Student: The target is a YolD-like family protein from Ammoniphilus oxalaticus.

Target sequence: MIKDRGNIKWTSMMLAEHRGLLQQLEESARDVNPPVKSAEELAELAEQAAWALEQRRIVTISYWQNKRKQTTSGLIKQIDRRTQALMIVTECGGVSWIAAKTIFSFE

Starting nanobody, numbered sequentially: QVQLVEYGGGSVQAGGYLRLSCVASGSDFSSYAMGWYRQAPGKERELVASITRRGTTNYADSVKGRFTISRDNAKNTVYLQMNSLKPEDTAVYYCAAENVLQGGEKYWGQGTQVTVSS

A model of the two together, with the target as the first chain:
């Protein structure tokens, strides 16, 4: 009878929905909060970045992206003061723009 | 507008020391990041040391371990202690101020001569 097939379909939908909720809970448990930065802390980063750019110093930046902590290393090639973002060129030539407000640490 | 005046330059034998100071006037000194630059004859001006408004320092590789930058916001002064001086340190030393938050200009002092003889 189709009713038994309906019960199987309902149970399967409940299991799929349950798996989706558990997956979301598991992923959110690994989430990190973005850094909270004062205007003074943003200025500090901008000062350090400007001088690292002048010195052509390789920097390592830890930053927030997509609810996770990311790390990149490279040369600062440009600082966009309007958007307060840093252009980093990695050793392999990859280009990344990192907003200063997302930076956890700068070395 | 900030105005910067460097003091403490002079002539010294290799292995000697000098302390430069840069006195700022005309604006809120605590609003500026400060740097020391130098320019030898025939060379480009290079950053020697820098200090943020919060006191974080950075140095050129050629002077690490020998030079120390510091600031005294109460006296509107930034210092450069130069130890173990080498003939290669001979240059005109310039103080610079920048307010990076406002996209402001970099302000320069007139410079002070440092000469290190062998």
């Amino acid at each position: 009878m189709i009713k038994d097939r309906g019960n199987i379909k309902w149970t399967s939908m409940m299991l799929a929905e349950h798996r989706g909720l558990l997956q979301q809970l598991e992923e959110s448990a690994r989430d990190v909060n973005p850094p909270v930065k004062s205007a003074e802390e943003l200025a500090e980063l901008a000062e350090q970045a400007a001088w690292a750019l002048e010195q052509r110093r390789i920097v390592t930046i830890s930053y927030w992206q997509n609810k996770r902590k990311q790390t990149t290393s490279g040369l600062i090639k440009q600082i966009d003061r309007r958007t307060q973002a840093l252009m980093i060129v990695t050793e392999c030539g990859g280009v990344s723009w990192i907003a200063a407000k997302t930076i956890f640490s700068f070395e | 507008q900030v105005q910067l005046v460097e003091y403490g330059g002079g002539s010294v034998q290799a292995g000697g020391y000098l302390r430069l100071s840069c006195v700022a006037s005309g604006s809120d000194f605590s609003s500026y990041a400060m740097g020391w630059y130098r320019q030898a004859p025939g060379k480009e001006r290079e950053l020697v040391a820098s200090i943020t408004r919060r006191g974080t320092t950075n140095y050129a590789d050629s002077v690490k371990g020998r030079f120390t930058i510091s600031r005294d916001n109460a006296k509107n002064t930034v210092y450069l202690q130069m130890n173990s001086l080498k003939p290669e340190d001979t240059a005109v030393y310039y103080c610079a101020a920048e307010n990076v938050l406002q996209g402001g200009e970099k302000y320069w002092g007139q410079g002070t001569q440092v000469t290190v003889s062998s």

Tutor: All structures and binding outcomes here are predictions, with no affinity measurements behind them.

Student: What happens with the binder's tyrosine 59 to phenylalanine and glutamine 102 to glutamate?

Tutor: Tyr59 hydrogen-bonds through its backbone to target Gln55, while Gln102 has no lasting contact. The modelled interface improves, making this mutant the parent sequence. Phe59 only grazes Gln55 and Glu102 stays free, but binder Arg54 gains a salt bridge to target Glu40, so the benefit may be indirect.

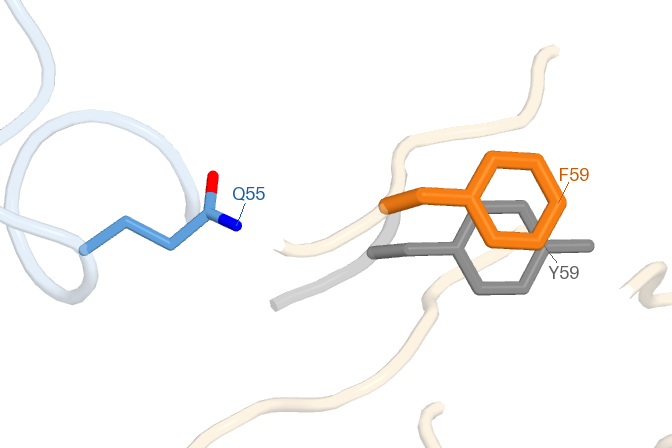
Tyrosine 59 to phenylalanine near target Gln55, with the old side chain gray, the new orange and target residues blue. Throughout, dashed lines are the polar contacts of just the one model drawn; the discussion ignores those that don't recur across predictions.

Student: And serine 50 to leucine with leucine 101 to arginine?

Tutor: Ser50 rests against target Trp51, and Leu101 against target Ala43. Predicted affinity is much lower, with no reliable binding pose. Leucine may crowd the tryptophan, or arginine may suit a nonpolar contact poorly.

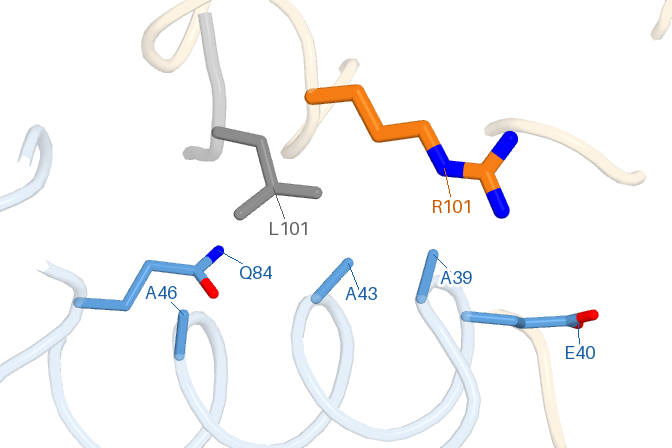
Leucine 101 to arginine near target Glu40, Ala43 and Ala46.

Student: What about arginine 54 to proline and valine 100 to leucine?

Tutor: Arg54 pairs with target Glu40 and touches Glu44. Val100 sits against target Ala46, Glu47 and Ala50, its backbone hydrogen-bonding to Arg81. The mutant is predicted to impair binding severely, and its placement is uncertain. Proline removes a positive charge and restricts the backbone, while leucine may overfill valine's space.

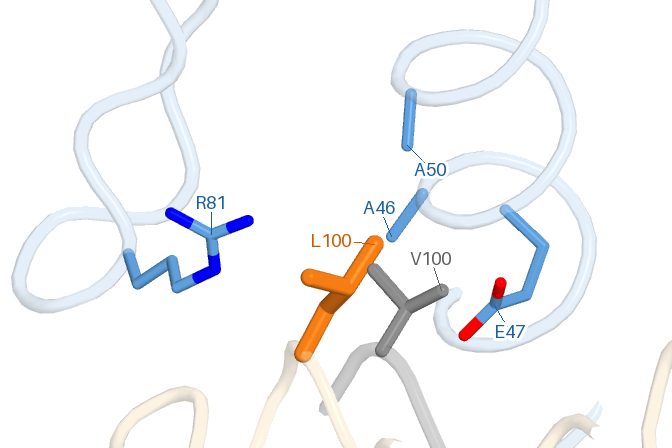
Valine 100 to leucine beside target Ala46, Glu47, Ala50 and Arg81.

Student: Valine 100 to tyrosine, with glycine 104 to tryptophan?

Tutor: Val100 has those same contacts, and Gly104 nothing steady. The modelled interface deteriorates, and no trustworthy pose emerges. Two large rings may be too much for this CDR3 loop to accommodate against the target.

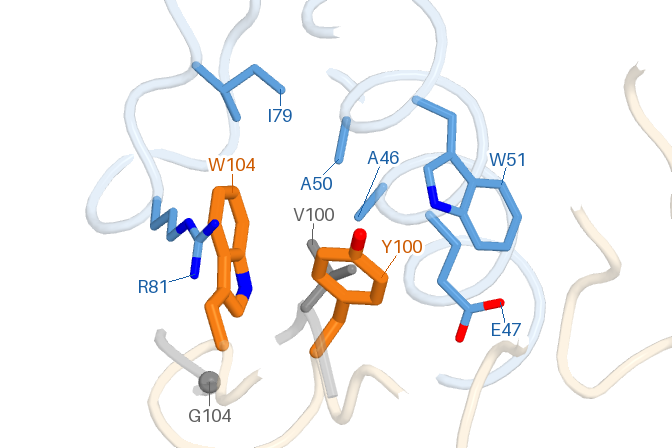
Valine 100 to tyrosine and glycine 104 to tryptophan, overlaid on the parent pose near target Ala50 and Arg81.

Student: How about asparagine 58 and glycine 104, each to aspartate?

Tutor: Asn58 hydrogen-bonds to target Gln55, and Gly104 is free. The pair is predicted to be neutral, so the parent sequence stays. Asp58 and Asp104 form salt bridges to target Arg57 and Arg81 respectively, and binder Thr56 reaches target Gln48. Losing the hydrogen bond and stripping water from the charges may offset these gains.

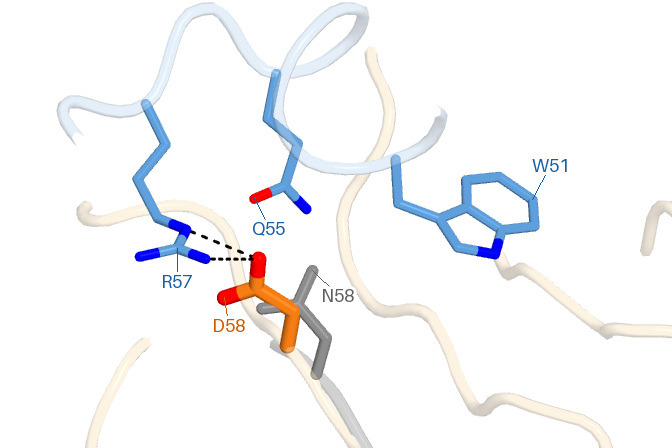
Asparagine 58 to aspartate near target Gln55 and Arg57.

Student: Serine 50 to tryptophan and arginine 53 to asparagine?

Tutor: Ser50 touches target Trp51, while Arg53 holds target Glu47 through packing, a salt bridge and a backbone hydrogen bond. Predicted affinity falls sharply, leaving no dependable pose. Asparagine cannot make that salt bridge, and tryptophan may not fit in serine's place.

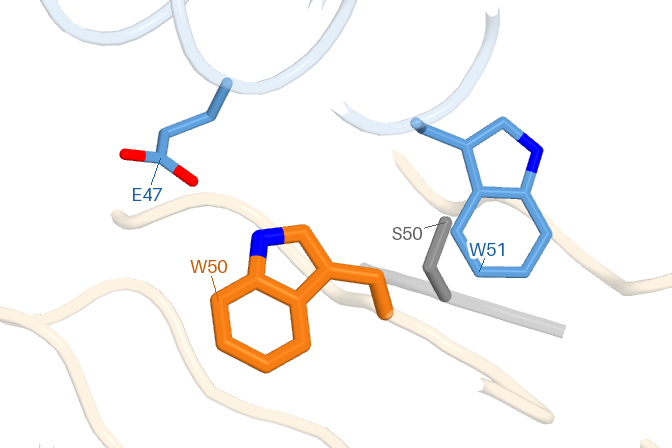
Serine 50 to tryptophan beside target Glu47 and Trp51.

Student: What of alanine 33 to tyrosine with arginine 53 to glutamate?

Tutor: Both touch target Glu47, and Ala33 also meets target Trp51. This is predicted to be strongly deleterious, with no convincing placement. Glutamate would face a like charge, and tyrosine probably needs more room than alanine leaves.

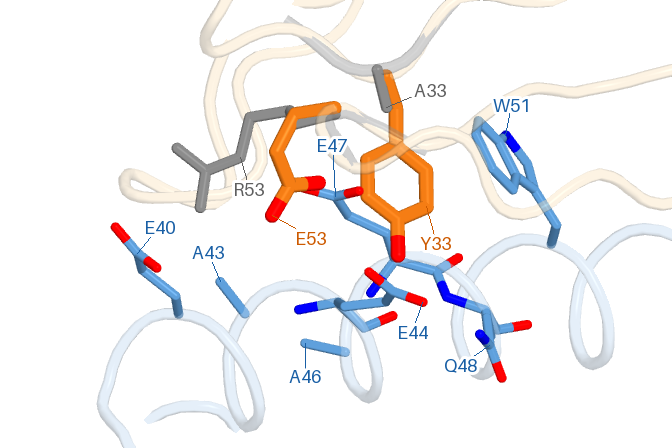
Alanine 33 to tyrosine and arginine 53 to glutamate, overlaid on the parent pose near target Glu47 and Trp51.

Student: And arginine 53 to lysine with valine 100 to glutamate?

Tutor: These flank target Glu47, with Val100 also covering target Ala46 and Ala50. Predicted affinity is far lower, and the pose is unresolved. Lysine keeps the charge but not arginine's hydrogen-bonding geometry, while Glu100 would bring an acid close to Glu47. Either could be responsible.

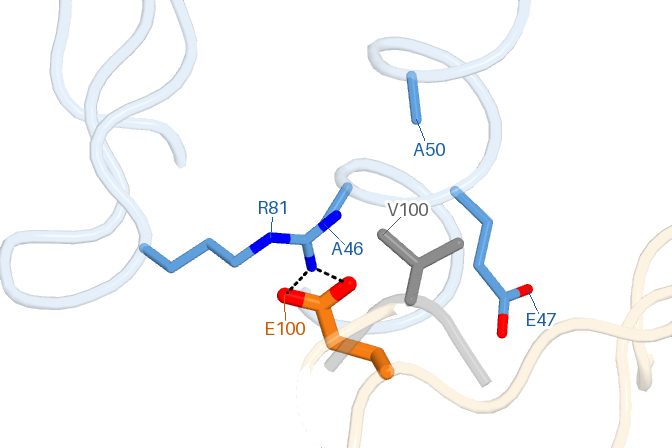
Valine 100 to glutamate near target Ala46, Glu47 and Ala50.

Student: Threonine 52 to arginine and asparagine 58 to leucine?

Tutor: Thr52 nestles among target Glu44, Glu47 and Trp51, and Asn58 bonds to target Gln55. The modelled interface deteriorates badly, with no credible pose. Arginine complements the acids but may be too long here, and leucine's side chain cannot hydrogen-bond.

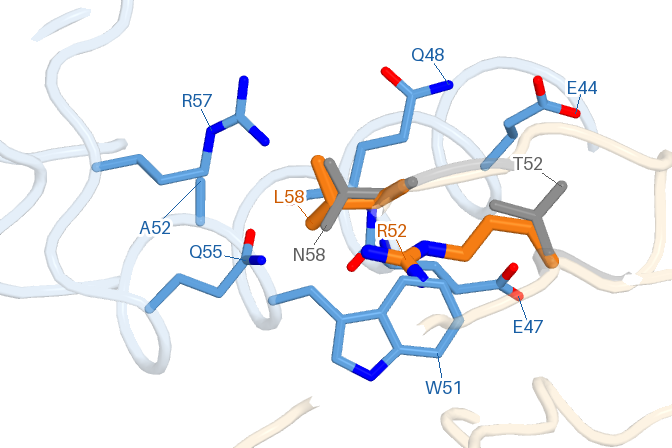
Threonine 52 to arginine and asparagine 58 to leucine, overlaid on the parent pose near target Glu44, Trp51 and Gln55.

Student: What about threonine 52 to proline with valine 100 to isoleucine?

Tutor: Both lie against target Glu47, Thr52 toward Trp51 and Val100 toward Ala46. The pair is predicted to impair binding greatly, again without a reliable pose. Proline may distort CDR2, or even isoleucine's extra carbon may be too much.

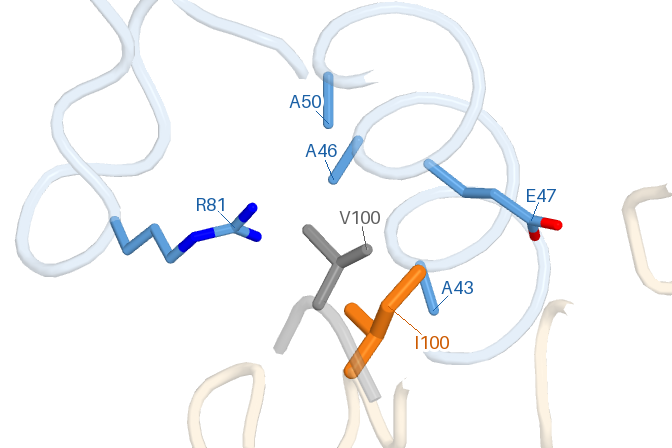
Valine 100 to isoleucine beside target Ala46, Glu47 and Ala50.

Student: Glycine 103 to serine and glycine 104 to proline?

Tutor: Neither glycine contacts the target steadily. Predicted affinity is much higher, and this becomes the parent sequence. Both new residues merely brush target Arg81. Binder Arg53 gains contact with target Ala43, and binder Arg54 reaches target Glu41 but loses its Glu40 salt bridge. Those shifts hardly explain the gain; replacing flexible glycines may stiffen CDR3 in a useful shape.

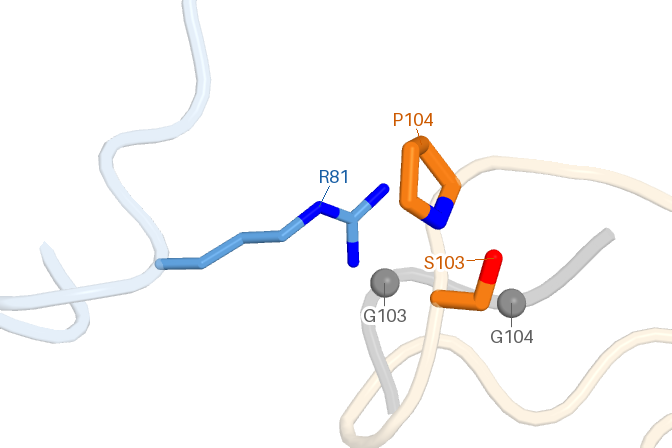
Glycine 103 to serine and glycine 104 to proline near target Arg81.

Student: How about asparagine 58 to leucine with proline 104 to glutamine?

Tutor: Asn58 bonds to target Gln55, and Pro104 skims target Arg81. The modelled interface deteriorates markedly. Leu58 leans on target Trp51 instead, Gln104 has no stable partner, and binder Arg54 loses a salt bridge to target Glu44. Lost polar bonds or a looser loop could account for it.

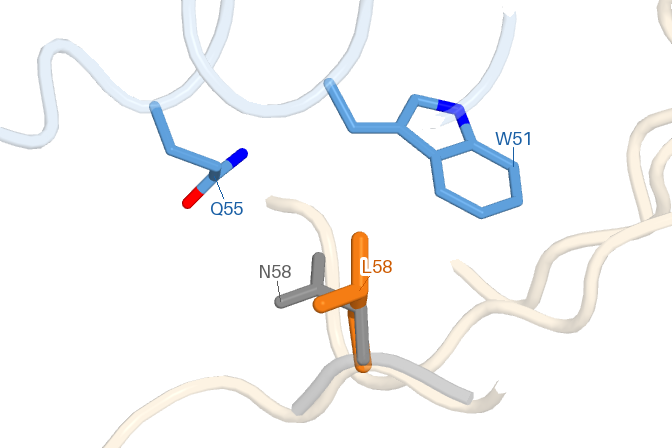
Asparagine 58 to leucine near target Trp51 and Gln55.

Student: Serine 50 to leucine and arginine 54 to histidine?

Tutor: Ser50 touches target Trp51; Arg54 lies along target Glu40 and Glu41 and pairs with Glu44. The mutations are predicted to be highly deleterious. Leu50 still meets Trp51, but binder Asn58 swaps target Gln55 for Gln48, suggesting displacement. His54, shorter and mostly uncharged, touches Glu40 and Glu44 without a salt bridge.

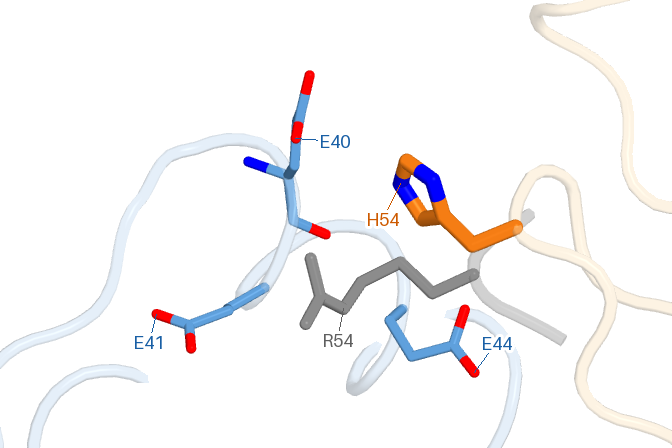
Arginine 54 to histidine beside target Glu40, Glu41 and Glu44.

Student: And glutamate 102 to glutamine with proline 104 to glycine?

Tutor: Glu102 has no steady partner, and Pro104 just reaches target Arg81. Predicted affinity drops steeply. Neither replacement holds the target, and binder Arg53 and Arg54 lose contacts, including the salt bridge to target Glu44. Ser103 remains, so it seems insufficient alone. This fits a role for proline in loop shape, though position 102 changes too.

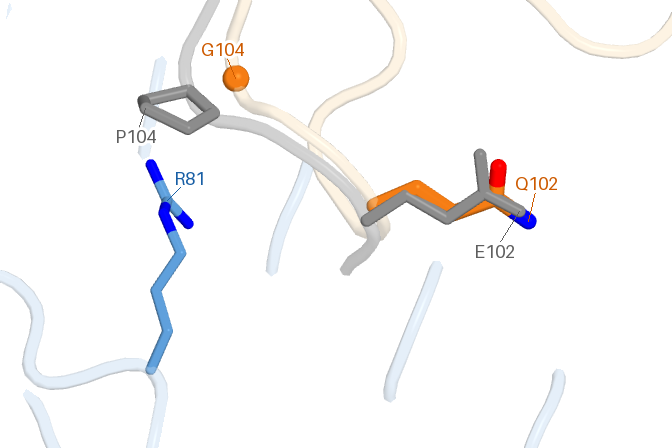
Glutamate 102 to glutamine and proline 104 to glycine near target Arg81.

Student: What about alanine 33 to serine with asparagine 58 to aspartate?

Tutor: Ala33 rests on target Glu47 and Trp51, and Asn58 bonds to target Gln55. The pair is predicted to improve binding, giving a new parent sequence. Ser33 keeps both contacts and hydrogen-bonds to each, while Asp58 pairs with target Arg57. Binder Tyr37 also gains contact with target Trp51, as binder Thr52 loses it. The small hydroxyl plausibly adds bonds without crowding, though aspartate may share the credit.

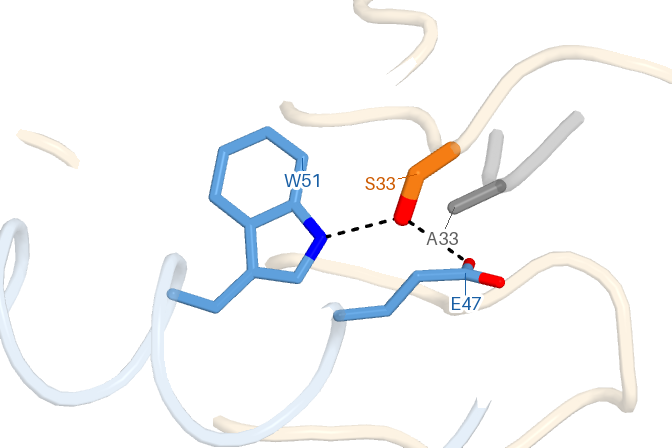
Alanine 33 to serine beside target Glu47 and Trp51.

Student: Isoleucine 51 to methionine and aspartate 58 to glutamate?

Tutor: Ile51 grazes target Trp51, while Asp58 packs and pairs with target Arg57. The modelled interface deteriorates greatly. Met51 remains peripheral, and Glu58 keeps the salt bridge but not the packing. Binder Ser33 loses both hydrogen bonds, and binder Tyr37 its Trp51 contact, so either longer side chain may shift the fit.

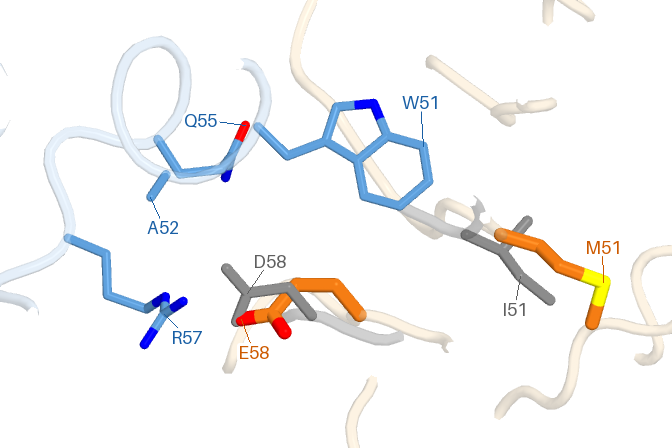
Isoleucine 51 to methionine and aspartate 58 to glutamate near target Trp51 and Arg57.

Student: Which design is best overall?

Tutor: The one carrying Ser33, Asp58, Phe59, Glu102, Ser103 and Pro104. Its predicted affinity is far higher than the starting nanobody's, and its modelled interface is confident.

Final sequence: QVQLVEYGGGSVQAGGYLRLSCVASGSDFSSYSMGWYRQAPGKERELVASITRRGTTDFADSVKGRFTISRDNAKNTVYLQMNSLKPEDTAVYYCAAENVLESPEKYWGQGTQVTVSS

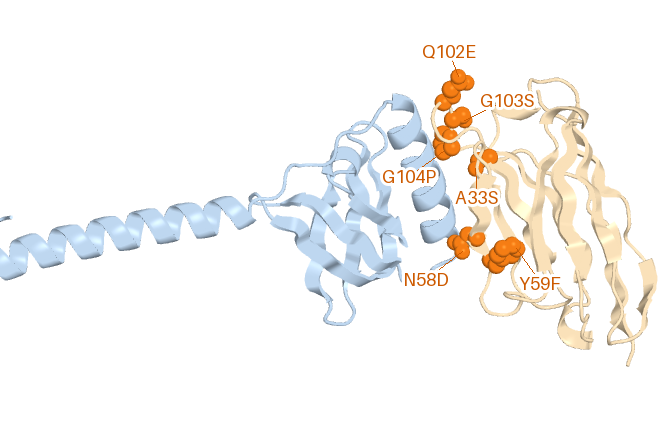
The final complex, with target pale blue, binder pale orange and mutated side chains as orange spheres.

Student: So what does this target want?

Tutor: The predictions favor a close fit to its acidic helix around Glu44, Glu47 and Trp51. On the binder, that means small residues at 33, 50 and 52, hydroxyls at 33, 52 and 56 for hydrogen bonds, and arginines at 53 and 54 facing the acids. Nonpolar Val100 and Leu101 cover target Ala46 and Ala43, while binder Tyr37, Leu47 and Lys106 hold target Glu54. Binder Asp58 and Glu98 complement target Arg57 and Arg81, and Ser103 with Pro104 probably steadies CDR3.

They disfavor bulk at 33, 50, 52 or 100, replacing either arginine, leucine or glutamate at 58, and losing Pro104. Since every mutant changes two positions, each single-residue preference remains an inference.